Substitutions in a minibinder against a DUF3168 domain-containing protein

The target is a DUF3168 domain-containing protein from Alphaproteobacteria, or possibly one domain of it.

Target sequence: MGKIERWIRQKLGSAVAAGSGEWAASPPSNFGQPIYKFADGSMTLTLSELGFSYDGPTPGIERRYDEVEALELAPLENIMRLRGDLNAPITIGVIIRGASVPVEMRWPLRVYSNVATVLDRIVRELA

Starting binder sequence: RRRRRRRRRRRRRKLRKLYKKKFKKLQKKYPAEVDEVMDEIDWEEESPEALSGYLAKLLMLIEES

This is the structural model for those sequences.
Amino acid sequence: MGKIERWIRQKLGSAVAAGSGEWAASPPSNFGQPIYKFADGSMTLTLSELGFSYDGPTPGIERRYDEVEALELAPLENIMRLRGDLNAPITIGVIIRGASVPVEMRWPLRVYSNVATVLDRIVRELA
Amino acid sequence: RRRRRRRRRRRRRKLRKLYKKKFKKLQKKYPAEVDEVMDEIDWEEESPEALSGYLAKLLMLIEES
């Protein structure tokens, strides 16, 4: 088991046990074996061995972790404004290496709370 | 390059202190919820920019209680 897969399983185990996302059973993709998936009818997010995919209100993103220079996560004030609304959208910027314009994801609070720290650390470790 | 690294390190220390202060303020009103979330935070390993994820988790726990 690779370091990224071990990290994903370690950090998201309680979320999956609570029904927030699931361990993936999909066939391998261009990013290797999918590990974690969240889907709620309006968005999907898949974390795989080598990269992640997102499909939601903003244009879809499919990127290897090593293509991402950094994530732009929500500041403290933006989170406080949401007042725990589980469906409130949170914008995450994705700075792609060599690109001049970040791309964006919009995750509901309930996804952000579990997954943001995991993806951020994966990207930082490969930076 | 050392100047950029030093400024980034200083900013990150400030941000971490900001989150600690916010959690301590909320702890007075929501002690159980804050304690649960703070037990998950490895302050040395976590990026201070990612602490908004833990704050998001805290707000969810408060709303659910």

Every structure and binding outcome here is predicted from a computer model, not measured.

The first candidate combines S to T at position 52 with L to Y at position 59, both in the binder's third helix. In simulations it binds far less favorably than its parent, the starting design. T52 keeps the serine's hydrogen bonds to target Y112 and the A74 backbone while extending its contacts beyond I79 to A74, P75 and L76. Y59 adds target R83 to the leucine's contacts with I79 and M80. However, binder Y19 loses its hydrogen bond to the target L76 backbone, and binder L55 loses L76 and M80. This candidate cannot separate the two substitutions' effects.

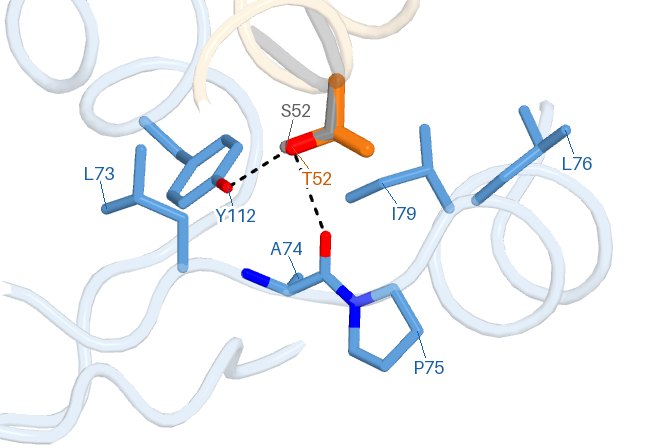
S to T at position 52, with the old side chain gray, the new one orange, and target residues including A74, L76, I79 and Y112 blue. In every panel, a dashed line is a polar contact in that particular model; some don't hold up in repeat predictions, and the text doesn't count them.

Changing L to E at position 59 is predicted to be strongly destabilizing for binding. The leucine lies against target I79 and M80, whereas the glutamate variant cannot be placed reliably on the target. A charge is probably costly on this nonpolar patch.

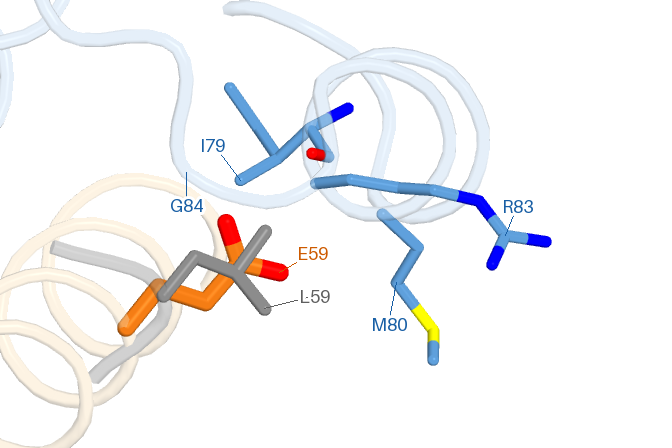
L to E at position 59, with target I79, M80, R83 and G84.

With L to F at position 59, the computed change in binding is an increase. F59 retains target I79 and M80 and reaches R83, while binder E63 gains contact with target L86. The larger hydrophobic ring plausibly covers the patch more fully, outweighing the loss of binder A50's contact with target T117 and binder M60's with L109. This candidate becomes the parent.

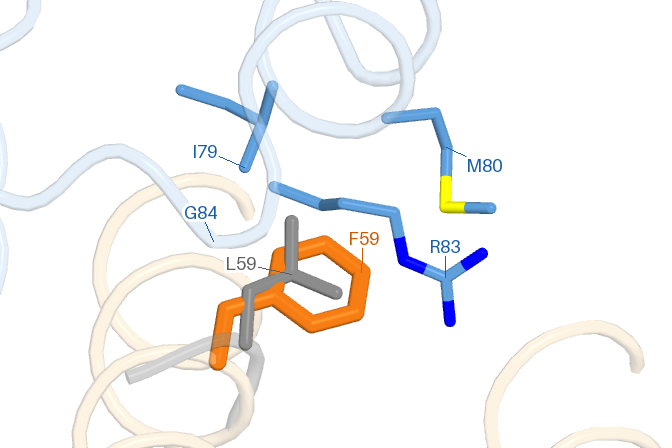
L to F at position 59, with target I79, M80, R83 and G84.

Predicted affinity falls sharply for A to E at position 50, in the third helix. The alanine rests against target D120, and the variant yields no dependable bound structure. Both added bulk and a negative charge beside the aspartate could be responsible.

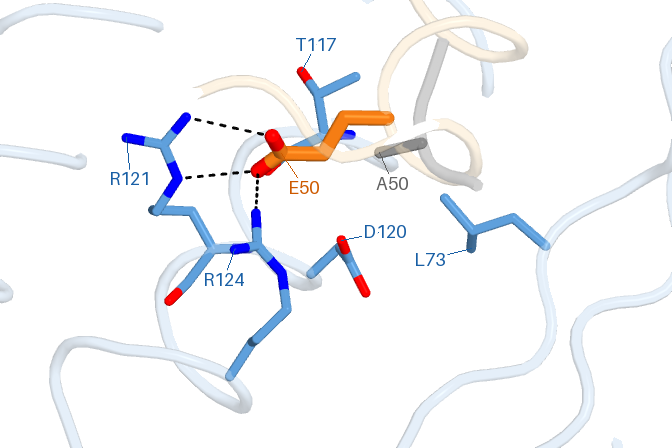
A to E at position 50, with target T117, D120, R121 and R124.

In simulations, the variant with A to M at position 50 binds much less favorably than the parent. Methionine touches target T117 and R121 as well as D120, and binder A56 exchanges target L109 for I79 and Y112. Since methionine is uncharged, size is the likelier problem, with the longer side chain perhaps shifting the helix.

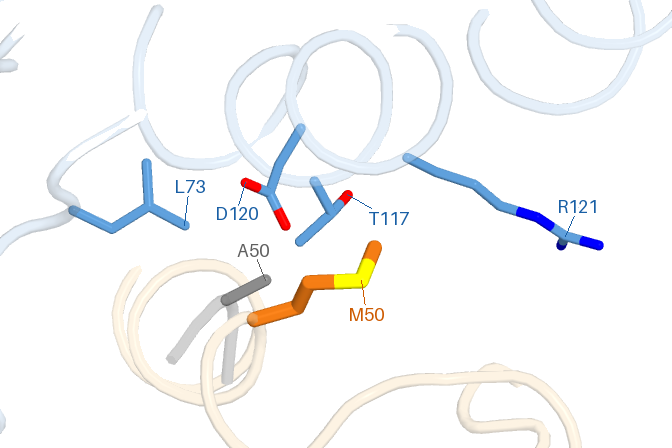
A to M at position 50, with target T117, D120 and R121.

Substituting A to L at position 50 is also modeled as strongly destabilizing. No reliable arrangement of the complex emerges, consistent with too little room for a branched side chain where alanine meets target D120.

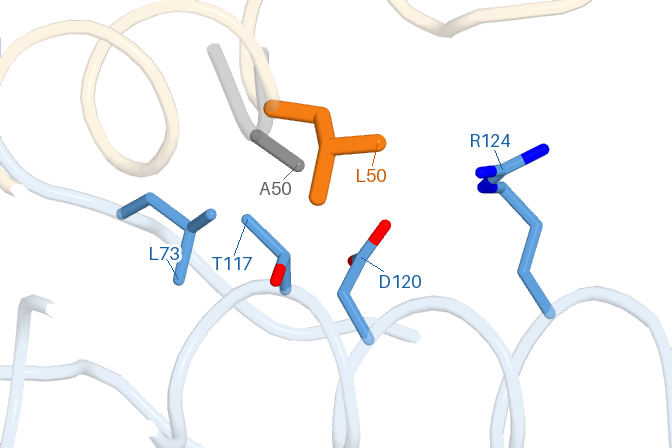
A to L at position 50, with target L73, T117, D120 and R124.

For E to K at position 40, in the second helix, the predicted change in binding is a decrease. The glutamate only grazes target K11, and the lysine makes no lasting contact. These contacts explain little, although the charge reversal may remove a weak attraction to the target. The parent is retained.

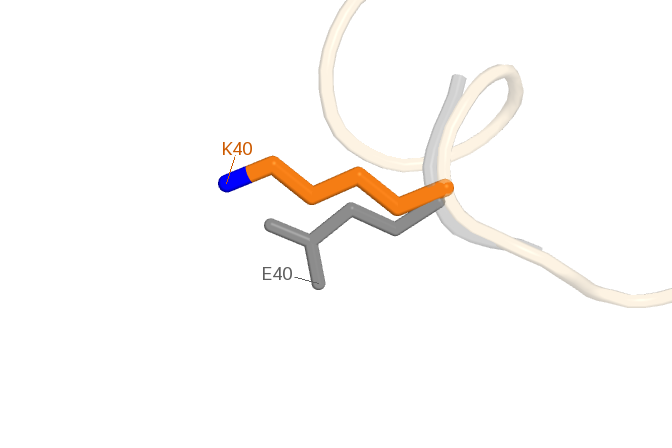
E to K at position 40, with no target residue close enough to be drawn.

Predicted affinity drops steeply for S to T at position 52 alone. Threonine preserves the hydrogen bonds to target Y112 and the A74 backbone and adds contacts with A74, P75, L76 and I79. As in the first candidate, binder Y19 loses its hydrogen bond to the target L76 backbone. The extra methyl group appears to crowd the site, and this substitution could account for much of the first candidate's loss.

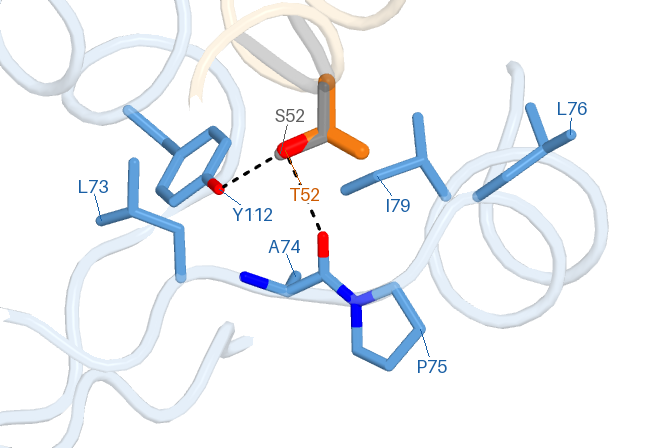
S to T at position 52, with target A74, P75, L76, I79 and Y112.

The next candidate pairs E to Q at position 40 with E to Q at position 45, and in simulations it binds about as favorably as the parent. Position 40 stays at the fringe of target K11. In the loop before the third helix, binder E45 has a salt bridge to target R121 and a backbone hydrogen bond to R124, but also lies near the like-charged E125. Q45 merely brushes R121. Lost attraction and relieved repulsion may roughly cancel, and neither substitution is kept.

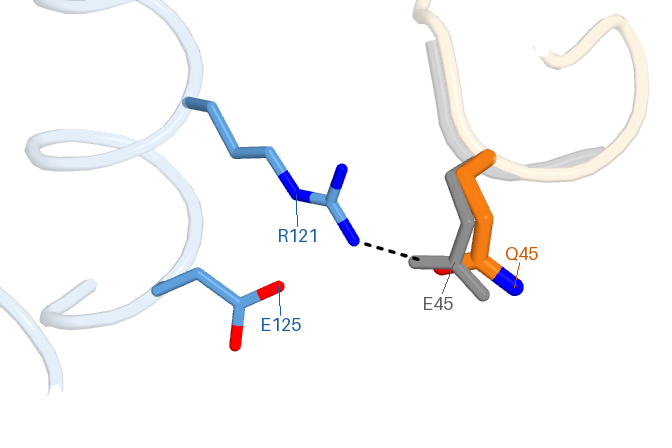
E to Q at position 45, with target R121 and E125.

Together, E to R at position 45 and E to D at position 49 are predicted to stabilize binding. R45 forms a salt bridge with target E125 and lies against R121 despite their shared charge, while neighboring binder E46 takes over the salt bridge to R121. Binder A56 gains contact with target Y112 and a backbone hydrogen bond to S113. D49, like the glutamate before it, only skims target L73 and A74. Better charge pairing around the loop is a plausible cause, but neither substitution is isolated. Both pass into the new parent.

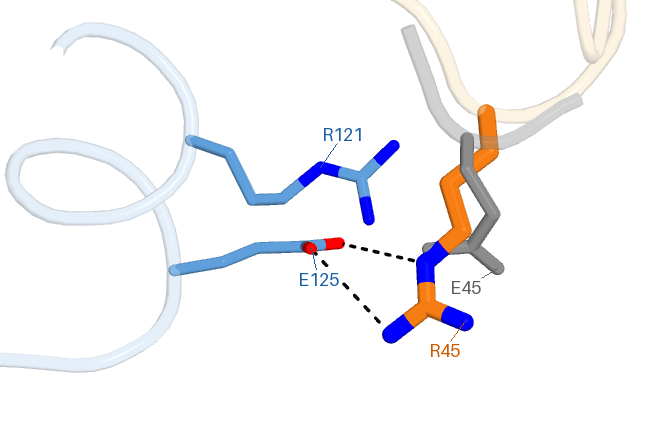
E to R at position 45, with target R121 and E125.

For R to K at position 16, the computed change in binding is essentially none. Neither side chain at this first-helix position holds a contact with the target, and the charge is conserved. The parent is unchanged.

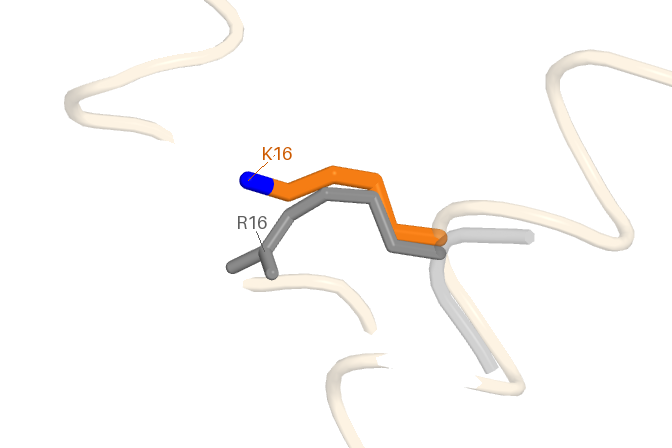
R to K at position 16, with no target residue close enough to be drawn.

Predicted affinity goes far down when S to T at position 52 is combined with L to K at position 55. In the parent, S52 hydrogen bonds to target A74 and Y112, and L55 lies against I79 and M80. The variant has no trustworthy bound structure. Lysine seems ill suited to that nonpolar surface, but threonine is already costly alone, so the lysine's share is unknown.

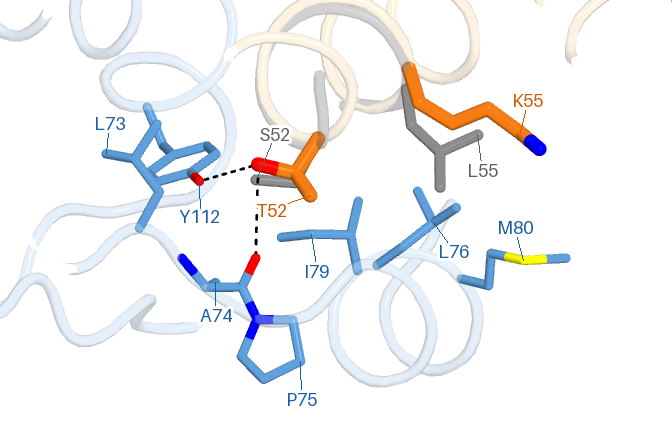
S to T at position 52 and L to K at position 55, with target A74, L76, I79, M80 and Y112.

In simulations, the candidate with Y to H at position 54 and E to A at position 64 binds far less favorably than the parent. Histidine keeps the tyrosine's contact with target T117, and alanine gives up only a marginal contact with L86. Larger changes lie elsewhere: binder L18 and Y19 both lose target L76, including the Y19 hydrogen bond, while binder L51 picks up L76 and binder D42 pairs with target R121. This suggests that the binder sits differently, though neither substitution can be singled out.

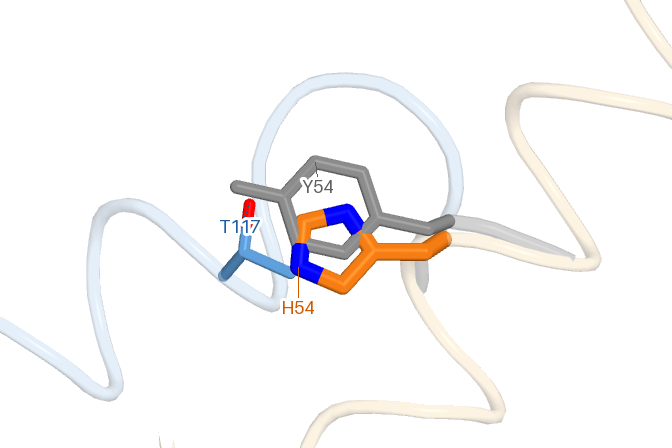
Y to H at position 54, with target T117.

The combination of K to Q at position 22 and E to K at position 36 is modeled as roughly neutral for binding. In the first helix, Q22 keeps the lysine's contact with target M80 but not L76. Position 36, in the second helix, has no persistent target contact either way. Binder A56 loses its hydrogen bond to target S113 and binder E63 its contact with G84, apparently at little net cost. Neither substitution is carried forward.

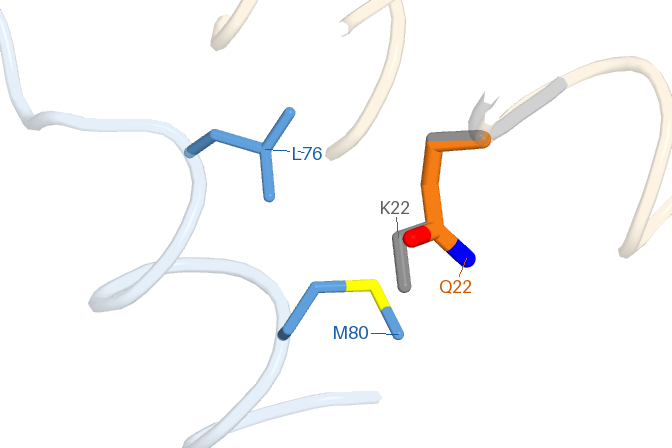
K to Q at position 22, with target L76 and M80.

With A to R at position 50, the predicted change in binding is a large decrease. Where alanine touches only target D120, arginine forms a salt bridge with it, hydrogen bonds to the L71 backbone and reaches L73 and R124. Yet binder Y19 loses its hydrogen bond to target L76, binder K22 loses L76, and binder S47 loses R124. Even a complementary charge seems unable to offset bulk here.

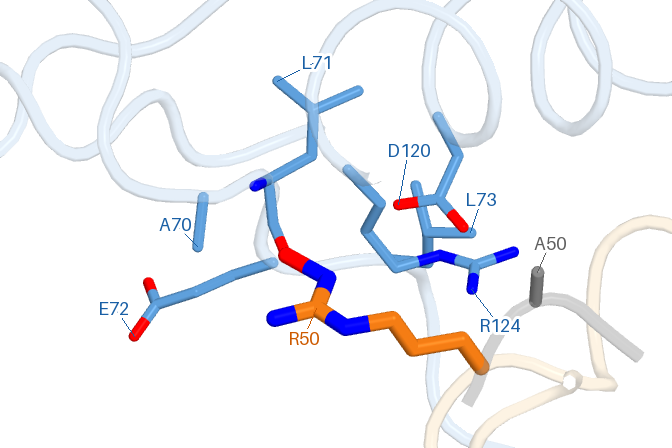
A to R at position 50, with target L71, L73, D120 and R124.

Predicted affinity stays about the same for R to K at position 45. Lysine sits only loosely near target R121, R124 and E125, without the arginine's salt bridge to E125. That bridge therefore appears dispensable, and a positive charge nearby may suffice. The parent keeps R45.

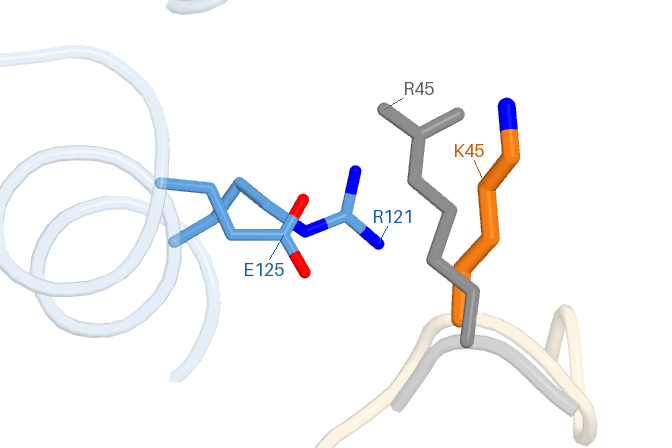
R to K at position 45, with target R121 and E125.

The best design overall carries E to R at position 45, E to D at position 49 and L to F at position 59. Its interface is modeled with confidence, and it is predicted to bind better than the starting design.

Final binder sequence: RRRRRRRRRRRRRKLRKLYKKKFKKLQKKYPAEVDEVMDEIDWERESPDALSGYLAKLFMLIEES

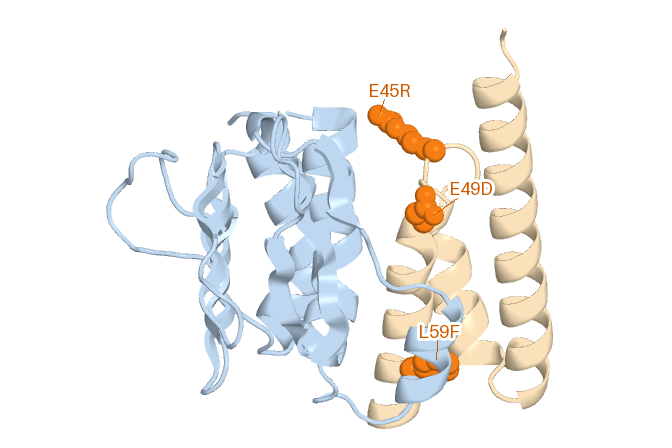
The final complex, with the target pale blue, the binder pale orange and the side chains that differ from the start as orange spheres.

The predictions favor a binder whose third helix covers target I79 and M80 with hydrophobic side chains: leucine at position 55 and phenylalanine, which also reaches R83, at position 59. Binder Y54, A56 and M60 extend this face over target T117, S113 and L86. Tight positions favor small residues, with alanine at 50 against target D120 and serine at 52 hydrogen bonding to A74 and Y112. In the first helix, binder L18 and Y19 hold target L76, and loss of the Y19 hydrogen bond accompanies several large predicted drops.

Near target R121 and E125, the models favor arginine or lysine at binder position 45 alongside E46 and D49, although their separate contributions are unresolved. They disfavor larger side chains at position 50, threonine at 52, glutamate at 59 and, less strongly, lysine at 40. The paired substitutions at 54 and 64 also fare poorly. Extra contacts at a tight position do not improve predicted binding to this target, probably because they disturb the rest of the interface.